Interviewer: The target is a bacterial RelE/ParE family toxin from a type II toxin-antitoxin system: MRVFKTKWFVRYARRERIKDQSLCEAIERAERGMIDADLGGGVIKQRVGRAGRGRSAGYRVLAAYRCGDRAVFLYGFAKNERDNIEDDELATLSEIATGWLTANDQGLMRALDGGFLQEVGYDEEKQDS

The starting binder is a nanobody, numbered sequentially along its chain: EVQLVESGGGLVQPGGSLRLSCAASGFTSSIWRLIGWVRRAPGKGEELVAYMIPSLGITDYADSVKGRFTISADISKNTAYLQMNSLRVEDTAVYYCAKISVVGGLTASHWGQGTLVTVSS

Folding the sequences together gives this model.
């Protein structure tokens, strides 16, 4: 299971103080079938918190997600900014999600090398040893 | 079929500015879903320098140009723009406006003939 952020989501998460650990935990919940909303087109919505706050702190993150394979965080919003996304926004996110979910290893490598994706460094922790 | 025609390139000194334009002709809503600028420098491969997703209000930039370049579009006029400020010699390249496909990880699928930008003292 590999987890990524788009470069624009890296900026968003940094600004809003959403840590990589919270993003990984949201995907671990999805791997166990705990998806807060399945929006279709390969896009899921998960609740997350920020540093020093729980996941009920009112953030929603949207990710391209394929169980047992990969997740790419695409977009986020605070609950107090909006309740949901519009249909045209979802259509665009679904097209992008399909592209990342069907990308081969070379496509992912190019995106990482070009800085348009950042892999979440969750597995760098030695927790399972 | 869509055609993309770039303009606005030229010779500029380091520290200068240029604004590139990209006129799209034909009808395709999909080109405005994800549009970007790619450059090809002598002896180097393609670099996606900027792209935008207008419906989501997202812009993104390569680290090499972040803070100096700004992508924008006027979809009602079928035109995209790249404002290039604080130009450096390493920005010398042919610049292409391109429809960006996410298949294969953000690659150009259609582009124009390009416009040459030369940054030289």
């Amino acid at each position: 299971m590999r987890v990524f952020k788009t470069k624009w989501f890296v900026r968003y998460a940094r600004r809003e103080r959403i840590k990589d650990q919270s993003l990984c935990e949201a995907i671990e919940r999805a791997e166990r079938g705990m998806i807060d909303a399945d929006l279709g087109g390969g896009v899921i919505k998960q609740r997350v918190g920020r540093a020093g706050r729980g996941r009920s702190a009112g953030y929603r993150v949207l990710a391209a997600y394929r169980c047992g394979d990969r997740a790419v965080f695409l977009y986020g919003f605070a609950k107090n900014e909006r309740d949901n996304i519009e249909d045209d926004e979802l259509a665009t996110l679904s097209e992008i999600a399909t592209g990342w979910l069907t990308a081969n290893d070379q496509g992912l490598m190019r995106a990482l090398d070009g800085g348009f994706l950042q892999e979440v460094g969750y597995d760098e922790e030695k927790q399972d040893s | 079929e869509v055609q993309l025609v770039e303009s606005g390139g030229g010779l500029v000194q380091p520290g200068g500015s240029l604004r590139l334009s990209c006129a799209a002709s034909g009808f395709t809503s999909s080109i405005w879903r994800l549009i970007g600028w790619v450059r090809r420098a002598p002896g180097k491969g393609e670099e996606l320098v900027a792209y935008m997703i207008p419906s989501l209000g997202i812009t993104d930039y390569a680290d090499s140009v972040k803070g100096r370049f700004t992508i924008s579009a006027d979809i009602s006029k079928n035109t995209a723009y790249l404002q290039m400020n604080s130009l450096r010699v390493e920005d010398t390249a042919v610049y292409y406006c391109a429809k960006i496909s996410v298949v294969g990880g953000l690659t150009a699928s259609h582009w124009g003939q390009g416009t040459l930008v030369t940054v030289s003292s």

Designer: All structures and mutation effects here are computed predictions, not measurements.

Interviewer: Is binding to the target diminished in the V103P candidate?

Designer: Yes, predicted binding is greatly diminished. Val103, in the binder's CDR3, only grazes target Gly99, yet with proline the complex cannot be modelled reliably. Proline may restrict the loop's backbone unfavorably. The starting design stays.

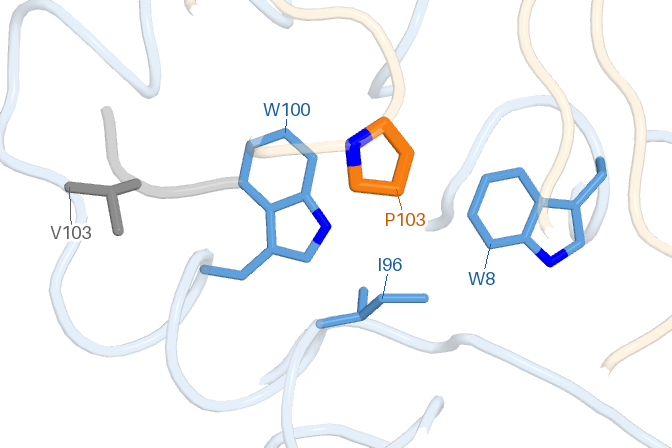
V103P laid onto the earlier pose near target Trp8, Ile96 and Trp100, with the old side chain gray, the new one orange and target residues blue. The close-ups each come from a single predicted structure, whose polar contacts are dashed; the description keeps to bonds found in a majority of the models.

Interviewer: Any binding benefit from V102I?

Designer: No predicted benefit and no real harm, so valine stays. This CDR3 residue rests against target Ile96 and Gly99, and isoleucine also reaches Trp100. Binder Asp60 gains a hydrogen bond to target Trp8's backbone, but binder Ser55 loses one to target Thr92 and binder Arg33 stops packing against target Glu95. These changes may cancel.

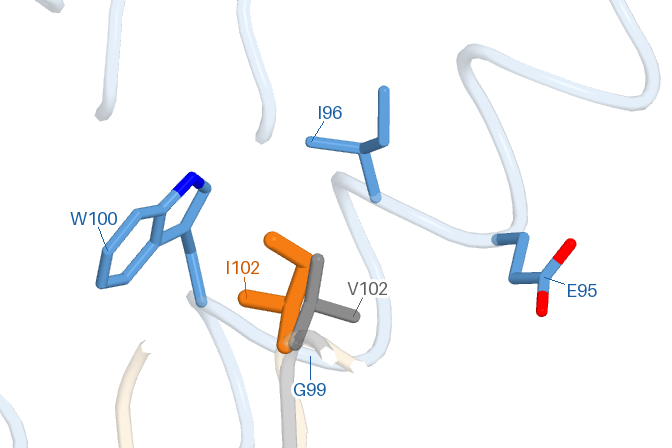
V102I beside target Glu95, Ile96, Gly99 and Trp100.

Interviewer: Does L34M leave the target bound more firmly than the best design so far does?

Designer: Yes, more firmly in the prediction, and it is kept. Leucine at this CDR1 position makes no consistent contact, while flexible methionine brushes target Ile96. Again binder Asp60 gains its bond to target Trp8 and binder Arg33 loses packing against target Glu95, so the benefit may be indirect.

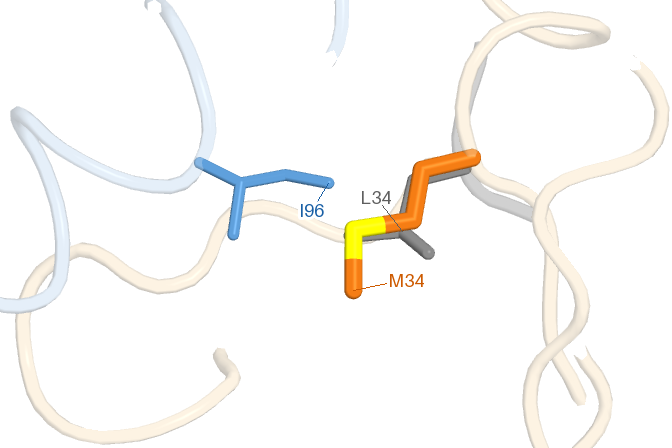
L34M beside target Ile96.

Interviewer: How does R33Y compare with the best design so far in affinity?

Designer: Its predicted affinity falls far short. Arg33 in CDR1 forms a salt bridge with target Glu95. Tyrosine lies against target Thr92 and Glu95 but offers no positive charge, which probably explains much of the drop. Binder Asp60 also loses its contacts with target Trp8 and Phe116.

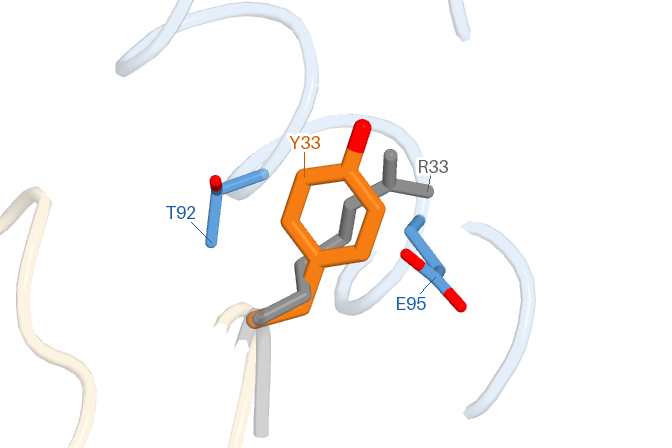
R33Y beside target Thr92 and Glu95.

Interviewer: What's the effect of S30E, M52I and V103S together?

Designer: Positive, as modelled, and all three carry forward. In CDR1, Ser30 has no steady partner, while glutamate sits near the like-charged target Glu95. Position 52 in CDR2 makes no lasting contact either way. In CDR3, serine extends valine's light touch on target Gly99 to Thr102 and Ala103. No single mutation can be credited.

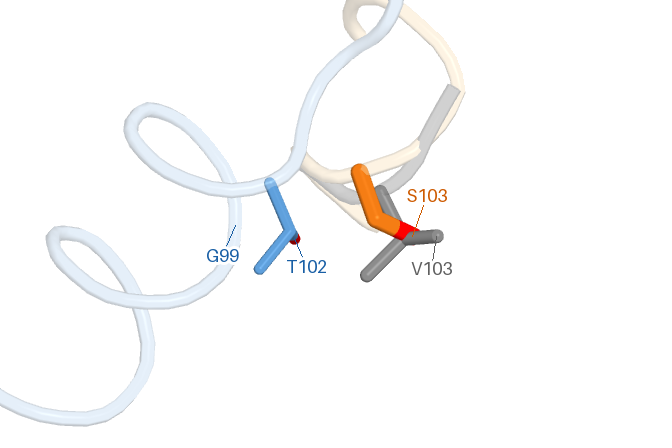
V103S beside target Gly99 and Thr102.

Interviewer: Is binding diminished with G105Y?

Designer: Yes, the prediction is weaker. Gly105 in CDR3 skims target Gly107, Arg110 and Ala111. Tyrosine leans on that arginine, but binder Gly104 loses its backbone hydrogen bond to it. The loop may need glycine's small size or flexibility to make that bond.

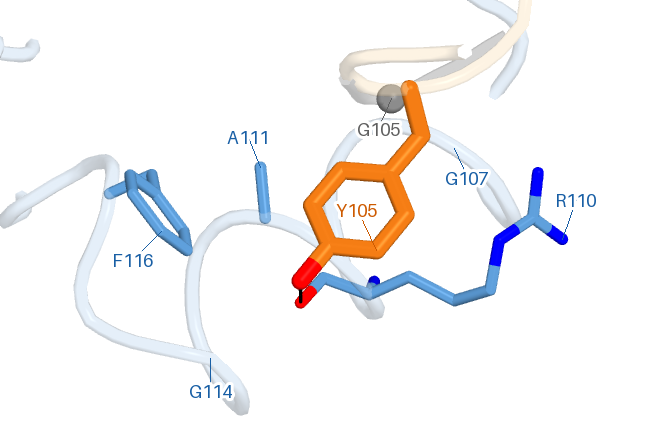
G105Y beside target Gly107, Arg110, Ala111 and Phe116.

Interviewer: Any benefit from S103P?

Designer: None; it is a predicted liability. Proline trades serine's light contacts for packing against target Trp100. Gains elsewhere include a salt bridge from binder Lys99 to target Glu95, but binder Ile53, Gly104 and Leu106 lose their respective holds on target Ile96, Arg110 and Trp100. Proline again seems to distort CDR3.

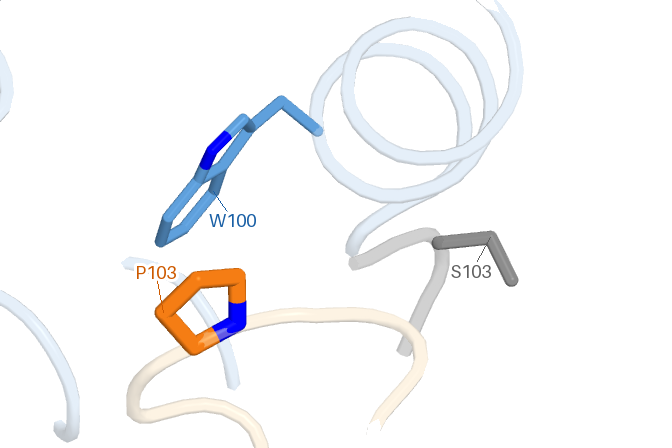
S103P near target Trp100, with the old binder laid onto the new pose.

Interviewer: I'm curious whether Y51W holds the target more firmly.

Designer: No, less firmly by prediction. Tyr51 in CDR2 sits against target Phe116, whereas tryptophan meets target Trp8. Binder Asp60 gains a salt bridge to target Lys7 but loses its Trp8 contacts, and binder Ile53 comes off target Ile96. The larger ring may crowd its neighbors.

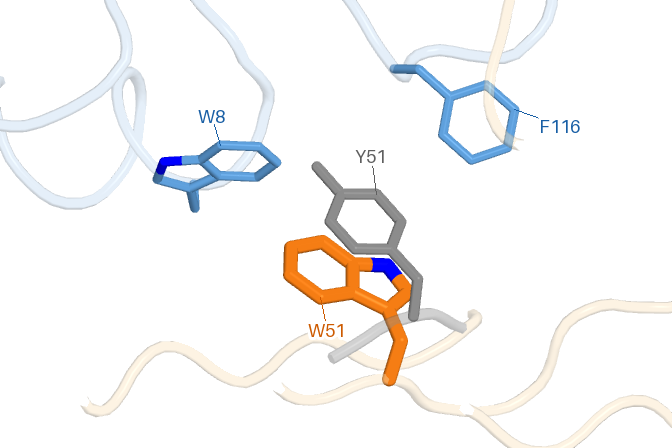
Y51W beside target Trp8 and Phe116.

Interviewer: How does a candidate with S55K, I58P and S103I compare with the best design so far?

Designer: It falls short in computed affinity. In CDR2, Lys55 swaps serine's hydrogen bond to target Thr92 for a salt bridge with target Asp88, while Pro58 keeps isoleucine's contacts with target Trp8 and Tyr75. Binder Ile103 only grazes target Gly99, and binder Tyr61 loses a backbone hydrogen bond to target Lys7. The three effects cannot be separated.

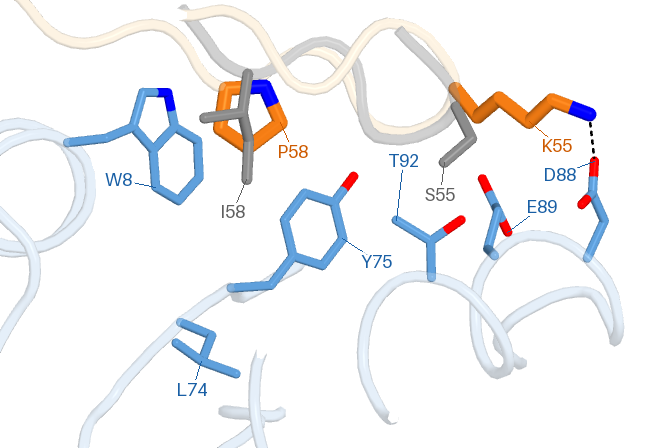
I58P and S55K near target Trp8, Tyr75, Asp88 and Thr92.

Interviewer: What do S55R, T59F and G105K do to binding?

Designer: Negative, in the prediction. Arg55 likewise trades target Thr92 for Asp88, and position 59 in CDR2 keeps its backbone bond to target Arg11. Lys105 finds no stable partner, and binder Gly104 again loses its bond to target Arg110, though binder Lys99 pairs with target Glu95. The new salt bridges may not repay the lost hydrogen bonds.

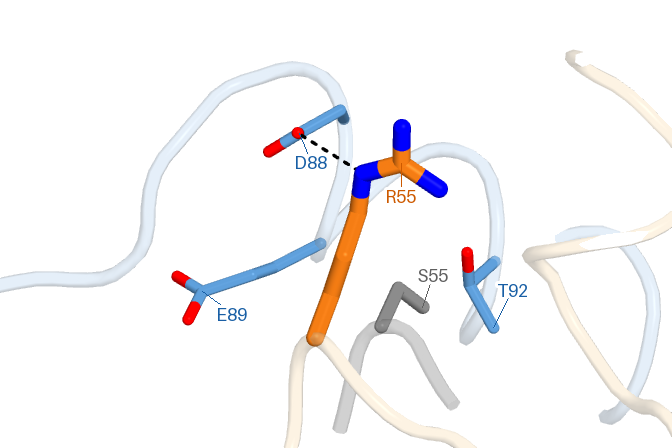
S55R beside target Asp88, Glu89 and Thr92.

Interviewer: Is binding diminished with S55A, V102I and S103L?

Designer: Yes, modelled binding is diminished. Ala55 still touches target Thr92 but lacks the hydroxyl for a hydrogen bond. Ile102 keeps valine's partners, and Leu103 replaces serine's light contacts with packing against target Thr102. The lost bond is a plausible cause, but it isn't isolated.

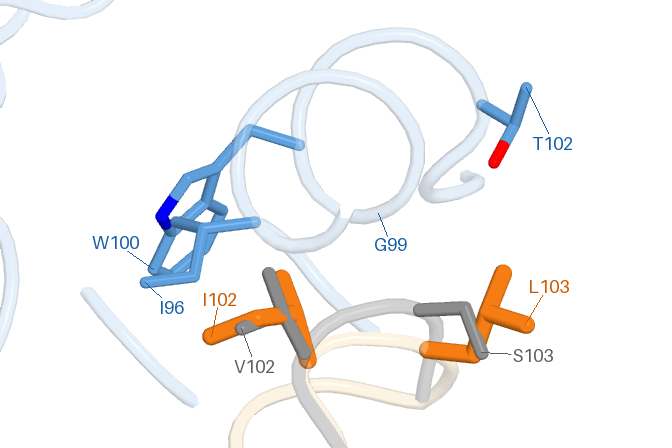
V102I and S103L beside target Ile96, Gly99, Trp100 and Thr102.

Interviewer: Any binding benefit from E30H?

Designer: Yes, a predicted benefit, and it carries forward. Binder Glu30 places a negative charge near target Glu95. Histidine, mostly neutral, makes no persistent contact, so the gain probably comes from relieving repulsion.

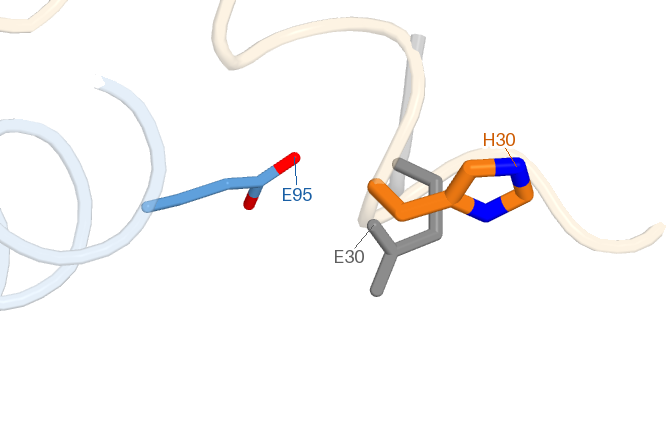
E30H near target Glu95.

Interviewer: Do I53V, S103G and L106F together leave the target bound more firmly?

Designer: No, less firmly as computed. Val53 in CDR2 still meets target Ile96, and Phe106 in CDR3 still meets target Trp100 and Phe116. Ser103 now nestles against target Gly99 in the best design so far, whereas glycine hardly reaches it. Binder Val102 and Thr107 lose packing against target Ile96 and Arg110, respectively, suggesting a looser CDR3 without identifying the mutation responsible.

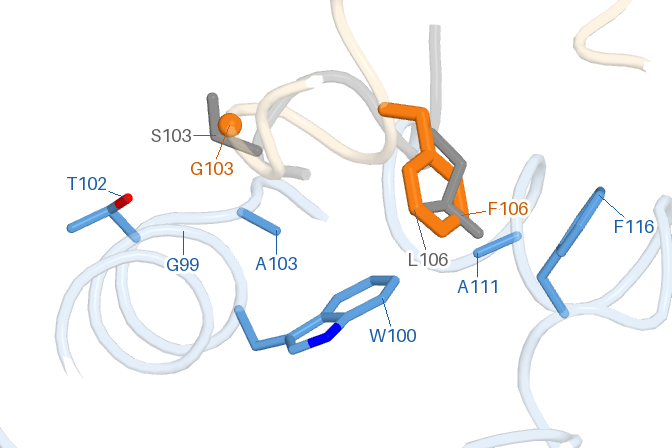
L106F and S103G near target Gly99, Trp100 and Phe116.

Interviewer: How does S103L alone compare with the best design so far?

Designer: It falls far short in predicted affinity. Serine's close fit against target Gly99 gives way to glancing contacts with Gly99 and Thr102, and binder Thr107 comes off target Arg110. Leucine may be too bulky for the loop to sit against this helix.

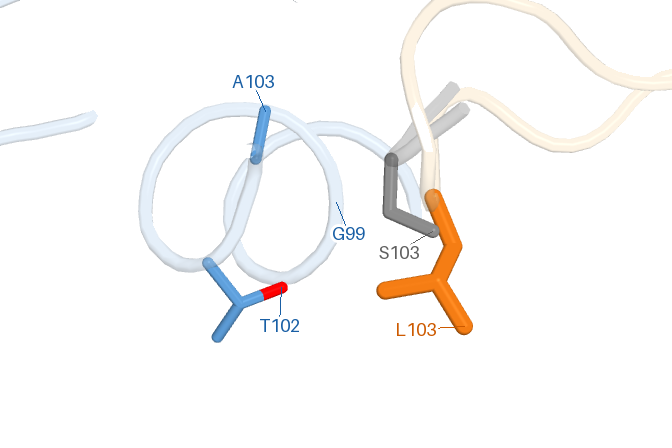
S103L beside target Gly99, Thr102 and Ala103.

Interviewer: What's the effect of V102I on the current design?

Designer: Negative, by prediction, although it is about neutral in the starting design. Both side chains lie against target Ile96, Gly99 and Trp100, so the contacts don't explain the difference.

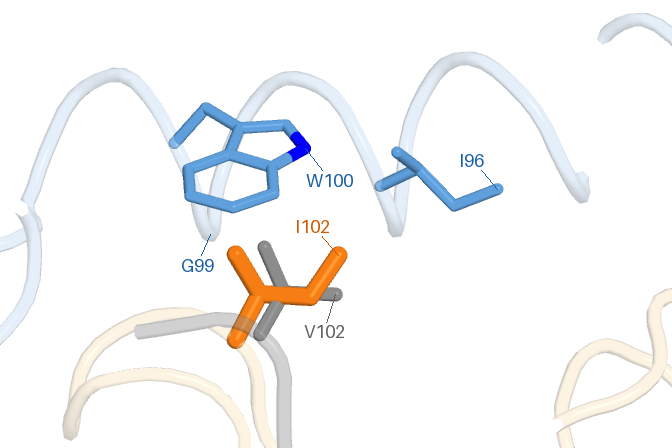
V102I beside target Ile96, Gly99 and Trp100.

Interviewer: Is binding diminished with I53P?

Designer: Yes, predicted binding drops sharply. Proline keeps the contact with target Ile96, which binder Met34 now also presses against. But binder Leu56 shifts from target Tyr75 to Thr92, and binder Ser103 and Thr107 lose packing against target Gly99 and Arg110. Proline may reshape CDR2 and unsettle the wider interface.

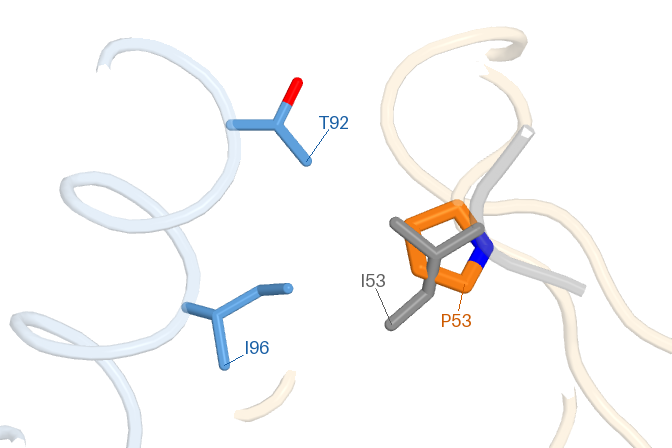
I53P beside target Thr92 and Ile96.

Interviewer: Which design is best overall?

Designer: The one carrying S30H, L34M, M52I and V103S, predicted to bind far better than the start, with a confidently modelled interface: EVQLVESGGGLVQPGGSLRLSCAASGFTSHIWRMIGWVRRAPGKGEELVAYIIPSLGITDYADSVKGRFTISADISKNTAYLQMNSLRVEDTAVYYCAKISVSGGLTASHWGQGTLVTVSS

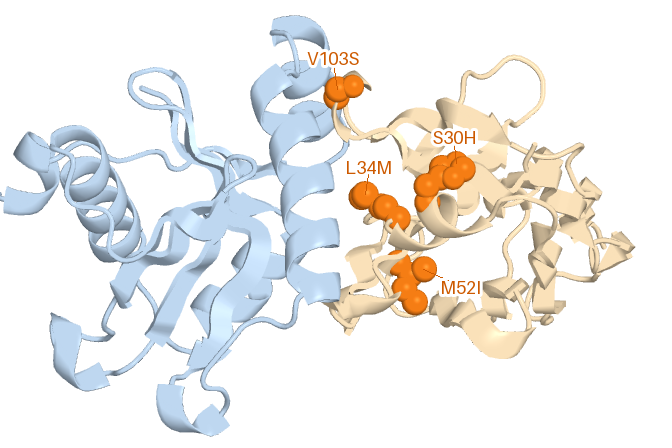
The final complex, with the target pale blue, the binder pale orange and the side chains that differ from the start as orange spheres.

Interviewer: What does this target want from a binder?

Designer: The predictions favor hydrophobic side chains of the right size. Binder Ile53 and Val102 cover target Ile96, and binder Val102 and Leu106 cover target Trp100. Binder Leu48, Tyr51 and Leu106 gather around target Phe116, while binder Leu56 and Ile58 share target Tyr75, with Ile58 also against target Trp8.

They also favor matched charges, pairing binder Arg33 with target Glu95, and binder Asp60 and Asp63 with target Arg11 and Lys7. Small residues complete the fit: binder Ser55 bonds to target Thr92, binder Ser103 sits against target Gly99, and binder Gly105 appears to help neighboring Gly104 bond to target Arg110.

On the binder, the predictions argue against a negative charge at 30, losing the positive charge at 33, proline at 53 or 103, and extra bulk at 51, 103 or 105. Enlarging 102 brings no predicted gain. They favor preserving the existing hydrogen bonds and salt bridges over trading them for new contacts.